# Substitutions in a minibinder against a carboxypeptidase regulatory-like domain

The starting design is a 92-residue, four-helix minibinder with no reliable placement on its target, a carboxypeptidase regulatory-like domain-containing protein from Planctomycetia.

Starting design: DDKKKVVKIVKKIFKALKLMFKKYGDDPAFKDIVEKLLQLLTDYSKKGKYKKVVKFVEKLVKKYPKDSSKFYLALLIIYDIIMQLIKKEENQ

Target: MMSRACNDYWRWAVVALAVLVMGCDSGPKRVPVSGRVLIDGQPLKTGTVMVAPADERAAFGQIDSEGRFTLTTEKEGDGCVAGSHRATVTATEILNPNETRLLVPPRYMDLSASALTVTIEGPTEDLLIELSWEGGHPQTIRTESAGDIDPNAM

In silico complex, binder last:
């Protein structure tokens, strides 16, 4: 199959073995993931999505003014491993040097309390994350008082 | 105007980290994290080296995303605030 004129191809037996090692089934396969975050049916216009696979590195995505995000684990836009994973959404608004408003219920910012699960079956541009205040409202924290946040006060 | 706002925000993050240190300071790993973050934030406020702060916080959040302790929640809030600062400077 290989000719002598292609000595770098004497490594095709080694390359075939290396391809089996480097590219197939031997490591985590990340797929591109982008989507949108809504809160009470409206685009969330800032914030950070984190998707936390159980056994792999977490993926992060910044939420733009249209509510869209693209996940990155290591290289920009490389996405996330497939599976069903817990996720968080963190969003804040700086009102002044002393006050920061939480733009999502605090329960979505804590993996142990988060009700967010995302399912990634393959490449997608339409991952939808739907959040709800459940009748609650944005909370304001002050930098002088770390005890002003009540994650259970909805 | 925006530069003064950024410096004030960094100082508030600095104060919040000191409060977290008082609350969680018995954990040696947390103490080391807070001290390093304070140094990086000082460098940011003086030299505009926010990328080092971002990378350090990002590493911590990626390291602890499955930890149910409340200090990683504070790290996520800090990360989001810093990313807002970066977006604001990039859009200037």
């Amino acid at each position: 199959m290989m000719s002598r004129a292609c000595n770098d191809y004497w490594r095709w037996a080694v390359v075939a073995l290396a391809v089996l090692v480097m590219g197939c089934d031997s490591g985590p396969k990340r797929v591109p993931v982008s989507g949108r975050v809504l809160i009470d049916g409206q685009p969330l216009k800032t914030g950070t999505v984190m998707v936390a696979p159980a056994d792999e590195r977490a993926a992060f995505g910044q939420i733009d003014s249209e509510g869209r995000f693209t996940l990155t684990t290591e290289k920009e836009g490389d996405g996330c491993v497939a599976g069903s994973h817990r996720a968080t959404v963190t969003a804040t608004e700086i009102l002044n040097p002393n006050e920061t408003r939480l733009l999502v219920p605090p329960r979505y910012m804590d993996l142990s309390a988060s009700a967010l699960t995302v399912t990634i079956e393959g490449p997608t541009e339409d991952l939808l994350i739907e959040l709800s205040w459940e009748g609650g409202h944005p909370q304001t924290i002050r930098t002088e008082s770390a005890g002003d946040i009540d994650p259970n006060a909805m | 105007d925006d530069k003064k706002k950024v410096v004030k925000i960094v100082k508030k993050i600095f104060k919040a980290l000191k409060l977290m240190f008082k609350k969680y300071g018995d954990d040696p790993a947390f103490k080391d994290i807070v001290e390093k973050l304070l140094q990086l934030l000082t460098d940011y406020s003086k030299k505009g080296k926010y990328k080092k702060v971002v990378k350090f916080v990002e590493k911590l959040v990626k390291k602890y995303p499955k930890d149910s302790s409340k200090f990683y929640l504070a790290l996520l809030i800090i990360y989001d605030i810093i990313m807002q600062l970066i977006k604001k400077e990039e859009n200037q």

Every structure here, and every gain, loss or tie, is computed rather than measured. Each variant makes substitutions in the incumbent, the best binder design so far.

## V61→Y, K70→E, L73→A, D80→Y

What comes of adding tyrosines to helices 3 and 4 while reversing a charge and trimming a leucine in helix 4?

The variant is a poorer predicted binder. Neither it nor the start docks convincingly, so contacts cannot explain the difference.

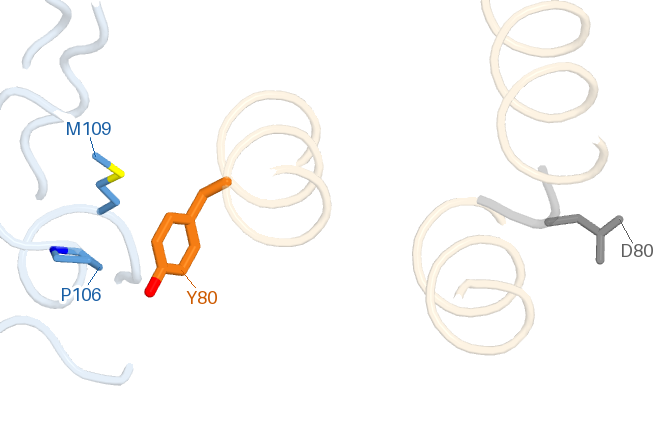
D80→Y is shown with target P106 and M109, the old side chain gray, the new orange and target residues blue. Throughout, dashed lines are the polar contacts of just the one model drawn; the text goes by what most predictions agree on, which may be fewer bonds.

## K12→L, L19→E, K70→L, L76→I

Does it help to rearrange charged and aliphatic side chains in helices 1 and 4?

No, this is a poorer predicted binder, again without a dependable interface to interpret.

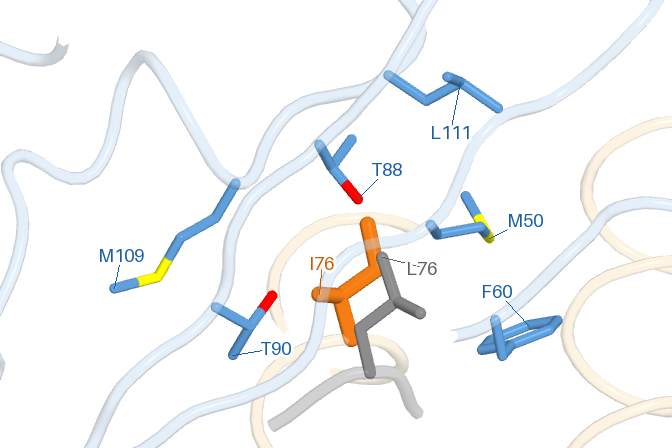
L76→I appears with target M50, F60, T88, T90, M109 and L111.

## L19→V, I77→A, D80→W

How do smaller aliphatic residues in helices 1 and 4 fare alongside tryptophan at 80?

They give a poorer predicted binder. Its placement stays uncertain, leaving the cause open.

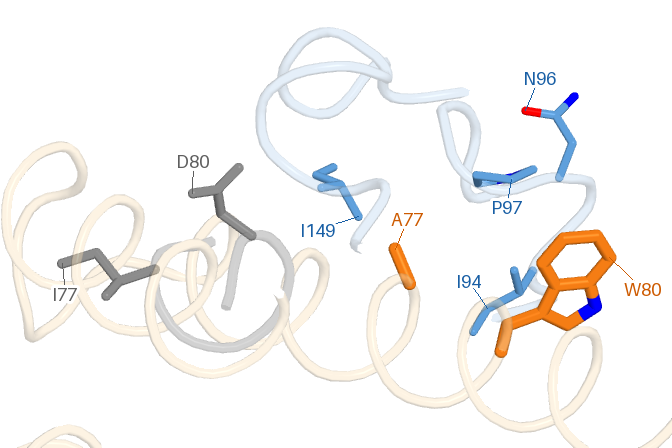
D80→W and I77→A appear with target I94, N96, P97 and I149.

## Y72→L, L73→H, Y79→F, D80→E

What if helix 4 loses two hydroxyls and gains a histidine and a longer acid?

The result is a poorer predicted binder, with no trustworthy contacts to say why. The start remains the incumbent.

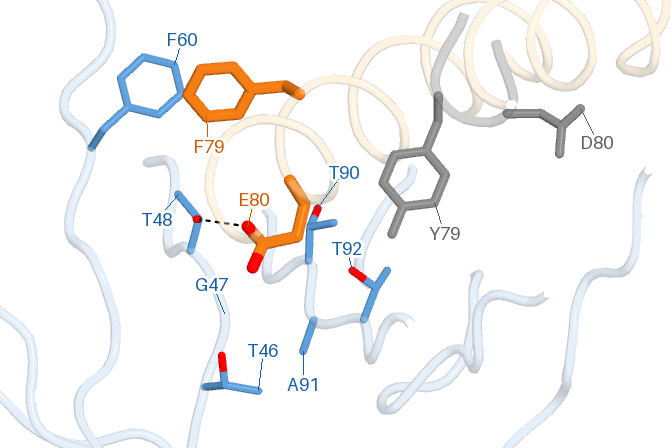
D80→E and Y79→F appear with target T46, G47, T48, F60, T90, A91 and T92.

## L41→F, E58→L, K62→D, Y72→L

How does leucine at 72 fare with a phenylalanine in helix 2 and altered charges in helix 3?

This is a better predicted binder and becomes the incumbent. It now has a defined placement, though L72 only grazes target L111, and F41, L58 and D62 make no lasting target contact. The benefit may be indirect, perhaps through helix packing, and no single substitution can claim it.

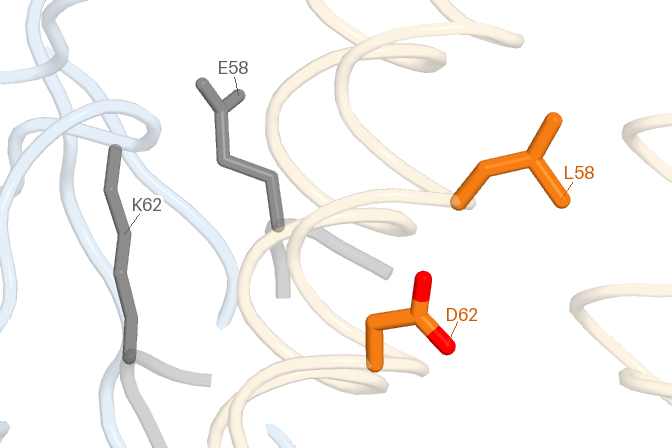
K62→D and E58→L appear with no target residue close enough to draw.

## D32→W, K36→M, Y79→I

What happens when two charges in helix 2 become hydrophobic and helix 4 loses an aromatic ring?

A better predicted binder results, and all three substitutions carry forward. D32 lay against target R57 and A58, with a salt bridge to the first and a backbone hydrogen bond to the second. W32 instead covers target M50, A58 and F60. M36 keeps the lysine's contact with target F60, while I79 gives up the tyrosine's contacts with target T48 and F60.

The binder shifts, bringing its A29, F56 and M83 onto target M50, T100 and F60 respectively, and taking its I77 off target M109. Nonpolar side chains plausibly suit the target's hydrophobic M50 and F60 patch, though their separate contributions are unknown.

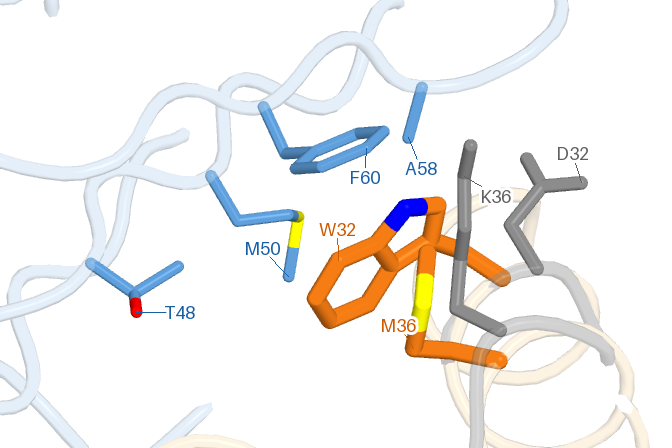
D32→W and K36→M appear with target T48, M50, A58 and F60.

## K55→L, K63→V, L76→V, K87→N

What follows from replacing three lysines and shortening a leucine across helices 3 and 4?

The variant is a far poorer predicted binder and loses its defined placement. In the incumbent, K63 lies along target I141 and A146 and hydrogen-bonds to the target's R142 backbone, which valine's side chain cannot do. L76 meets target T88 and M109, whereas K55 and K87 only skim the surface, so the two valines are the likelier causes.

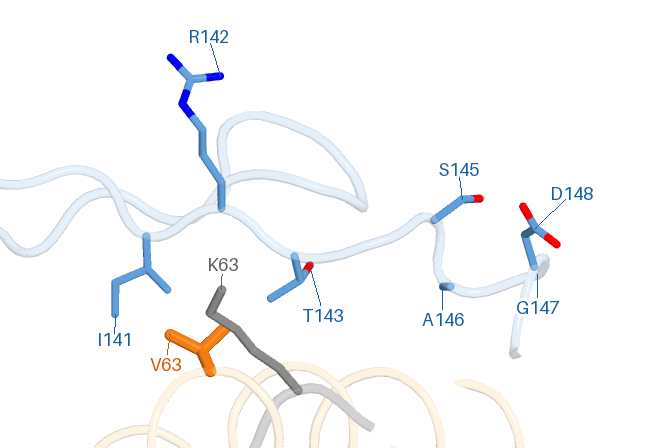
K63→V appears with target I141, R142, T143, S145, A146, G147 and D148.

## S69→N, L73→F, I77→G, I81→M

How does reshaping one face of helix 4 turn out?

It yields a far poorer predicted binder that no longer docks reliably. The incumbent's S69 hydrogen-bonds to target S112, L73 rests on target M109, I77 on target T92 and L102, and I81 on target I94. Glycine removes packing and tends to destabilize helices, which may explain part of the loss.

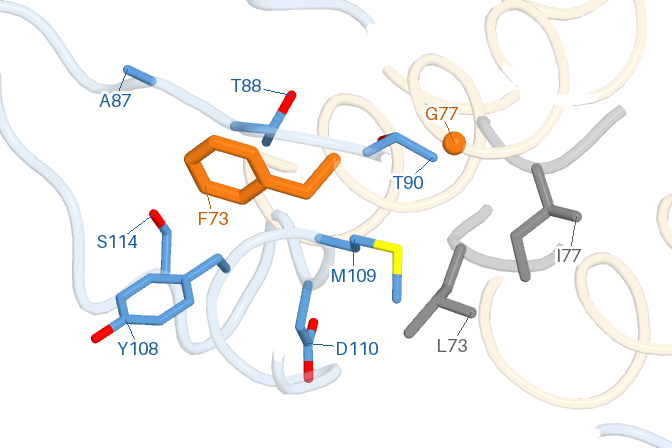
I77→G and L73→F appear with target A87, T88, T90, Y108, M109, D110 and S114.

## W32→F, Y64→S, I81→R

What do a smaller ring in helix 2, a loop serine and an arginine in helix 4 produce?

They produce a much poorer predicted binder with no clear placement. Phenylalanine may cover target M50, A58 and F60 less fully than tryptophan, and arginine puts charge where I81 met the nonpolar target I94. Y64 only brushed target I141.

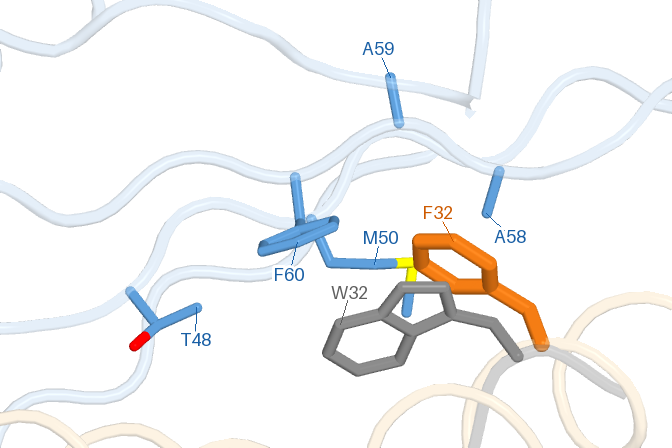
W32→F appears with target T48, M50, A58, A59 and F60.

## W32→E, L38→I, F56→Y, L60→V

How does glutamate at 32 fare with three conservative substitutions in helices 2 and 3?

This is a far poorer predicted binder. It docks in a shifted position, where E32 leaves target M50 and F60 but forms a salt bridge with target R57 and a hydrogen bond to the target's A58 backbone. Y56 keeps target T143 but loses T100, V60 loses light contacts with target I141 and T143, and I38 stays off the interface. The new polar bonds apparently do not offset the combined changes.

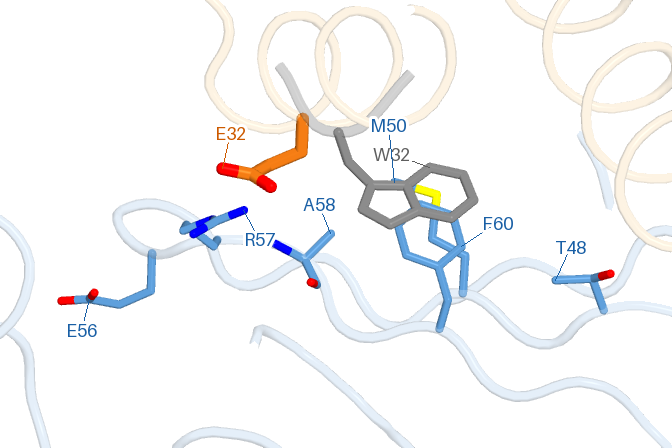
W32→E appears with target T48, M50, E56, R57, A58 and F60.

## W32→D, G48→K, L60→V, L73→I

What about aspartate at 32, with a loop lysine and β-branched residues in helices 3 and 4?

The variant is a comparable predicted binder, so the incumbent stays. In a shifted placement, D32 trades target M50 and F60 for R57 and a hydrogen bond to the A58 backbone. K48 and V60 hold no target contact. Binder I33 picks up target M50, I73 reaches target D110 as well as M109, and I77 regains target M109, which may compensate. Tryptophan at 32 is thus dispensable in this combination.

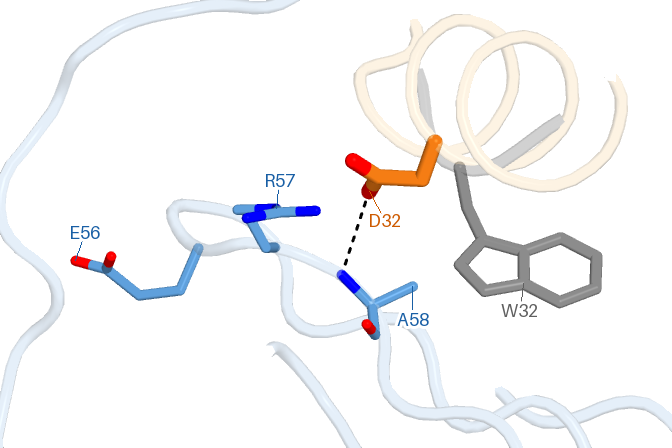
W32→D appears with target E56, R57 and A58.

## E35→W, D80→N, K87→S

What is the effect of removing three charges from helices 2 and 4?

A far poorer predicted binder emerges, its placement unresolved. Tryptophan cannot keep E35's salt bridge to target R57. D80 sits against target T90 and hydrogen-bonds to target T48 and to both the side chain and backbone of T92. Asparagine swaps an acceptor oxygen for a donor group, which could upset that network. K87 had only glancing contacts.

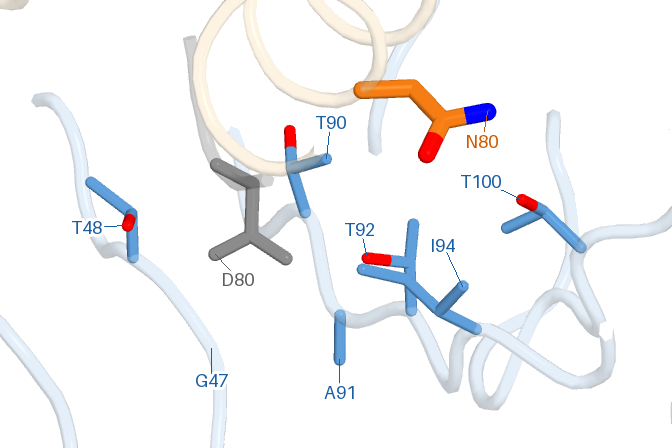
D80→N appears with target G47, T48, T90, A91, T92, I94 and T100.

## E35→K, F56→M, Q84→T

How does a charge reversal in helix 2 combine with methionine in helix 3 and threonine in helix 4?

The combination is a much poorer predicted binder, lacking a credible interface. K35 probably repels target R57, the glutamate's partner. Also replaced are F56's ring against target T100 and T143, and Q84's amide, which hydrogen-bonds to target T92.

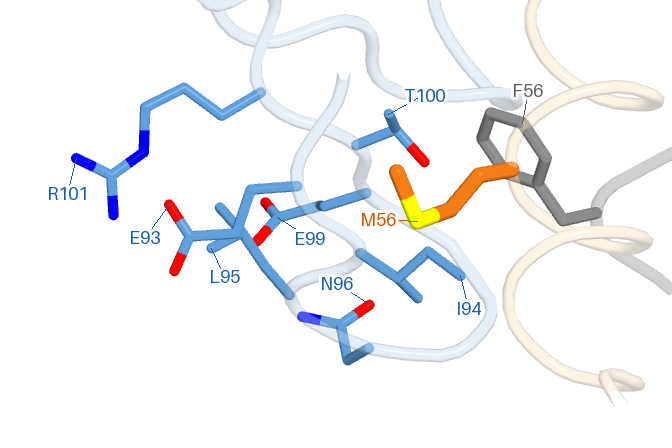
F56→M appears with target E93, I94, L95, N96, E99, T100 and R101.

## L58→R, L73→M, Q84→N

What if helix 3 gains an arginine, and helix 4 a methionine and a shorter amide?

This makes a better predicted binder, the new incumbent. Where L73 touched only target M109, M73 spans target P106, M109 and D110, and binder I77 now reaches M109 too. Methionine's flexible length may fit this patch well. N84 gives up the hydrogen bonds to target T92 and merely brushes it, along with target T46 and Q62, so those bonds appear expendable. R58, like the leucine, stays off the target.

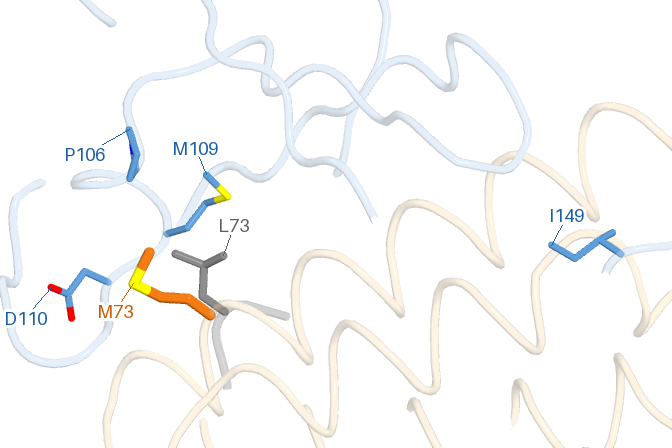
L73→M appears with target P106, M109, D110 and I149.

## E35→F, F56→H, L76→F, D80→N

How does asparagine at 80 fare with new rings in helices 2, 3 and 4?

The variant is a far poorer predicted binder and cannot be placed reliably. It lacks the acids that engaged target R57, T48 and T92. Histidine is also more polar than F56, which lay on target T100, I141 and T143, and F76 may crowd target M109 where leucine fitted.

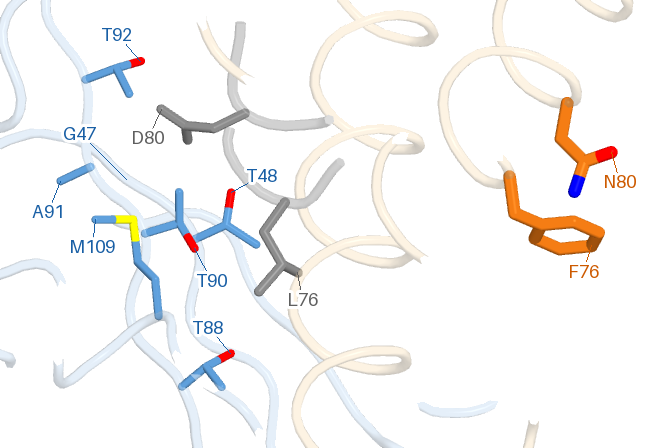
D80→N and L76→F appear with target G47, T48, T88, T90, A91, T92 and M109.

## P28→Q, W32→T, M73→L, I77→V

What do polar residues in helix 2 and shorter hydrophobic ones in helix 4 bring?

They bring a far poorer predicted binder without a settled interface. Threonine offers less surface than W32 to target M50 and F60, and valine less than I77 to target T92, L102 and M109, so lost packing may add up. P28 touched the target only lightly, and L73 was tolerated in earlier incumbents.

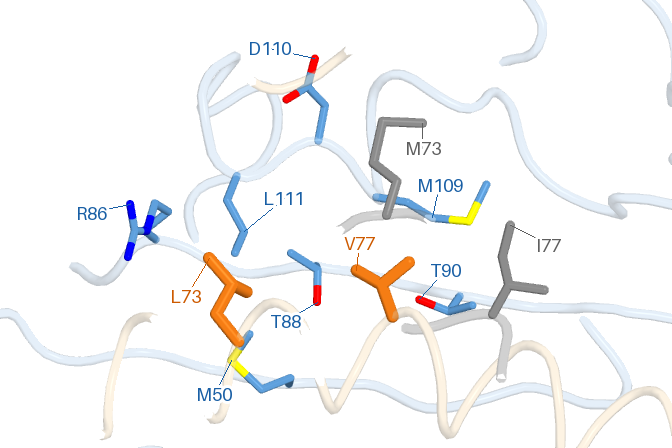
M73→L and I77→V appear with target M50, R86, T88, T90, M109, D110 and L111.

## M36→K, K66→E, I79→Y

What happens if positions 36 and 79 revert while a loop charge flips?

The design becomes a much poorer predicted binder. Y79 regains target T48 and F60, but the binder shifts: K36 loses the methionine's contact with target F60, W32 leaves target M50 and F60, and A29 leaves target M50. Position 66 remains out of contact. Since K36 and Y79 were tolerated beside D32, they may specifically disrupt the arrangement around W32.

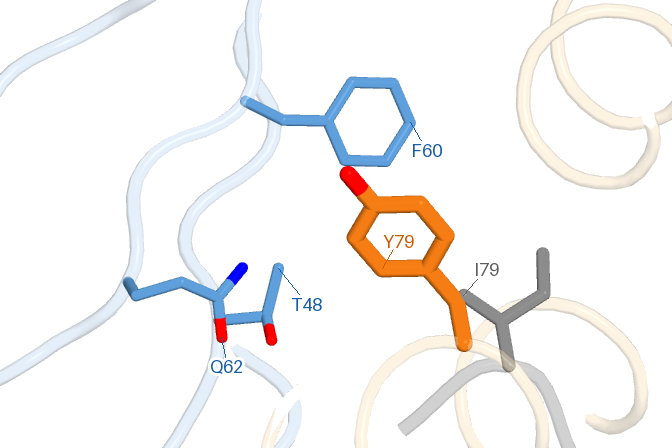
I79→Y appears with target T48, F60 and Q62.

## I9→E, I79→Y, D80→N

How do tyrosine and asparagine in helix 4 fare with an acid in helix 1?

This is a far poorer predicted binder with no dependable docking. Neither isoleucine held the target, though glutamate at 9 could disturb the fold. Every N80 variant loses its placement, suggesting that D80's bonds to target T48 and T92 matter, although that substitution never occurs alone.

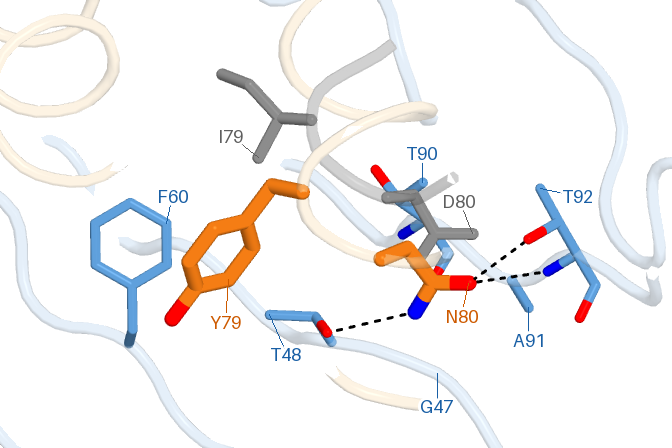
D80→N and I79→Y appear with target G47, T48, F60, T90, A91 and T92.

## D32→W, K36→M, L41→F, E58→R, K62→D, Y72→L, L73→M, Y79→I, Q84→N

The overall best design carries these nine substitutions. It is a far better predicted binder than the start, with a confidently modelled interface.

Final design: DDKKKVVKIVKKIFKALKLMFKKYGDDPAFKWIVEMLLQLFTDYSKKGKYKKVVKFVRKLVDKYPKDSSKFLMALLIIIDIIMNLIKKEENQ

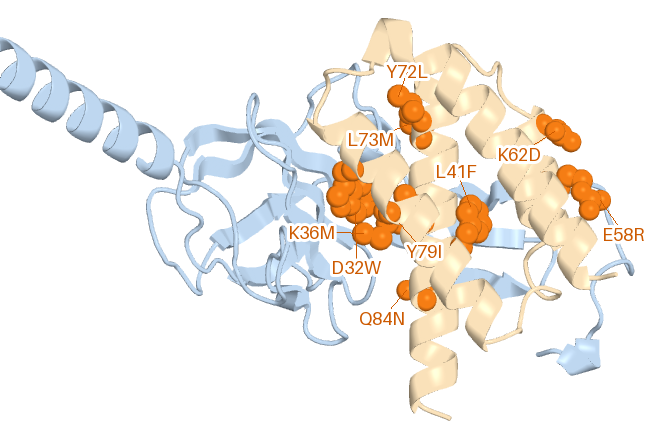
The whole complex shows the target in pale blue and the binder in pale orange, with side chains that differ from the start as orange spheres.

What does this target want from a binder? In helix 2, the predictions favor nonpolar A29, W32 and M36 over the target's M50 and F60 patch, joined by M83 from helix 4. Acids flank this patch, with binder D27 pairing with target R86 and binder E35 with target R57. In helix 3, aromatic F56 covers target T100, I141 and T143.

Along helix 4, they favor hydrophobic L72, M73, L76 and I77 against the target surface formed by L102, P106, M109 and L111, with binder L85 on target I94. Aspartate at 80 supplies acceptors for target T48 and T92.

The predictions disfavor variants that remove the acid at 35 or 80, shrink I77, resize L76, or restore K36 and Y79 beside W32. Each of these cautions is inferred from substitutions made in groups.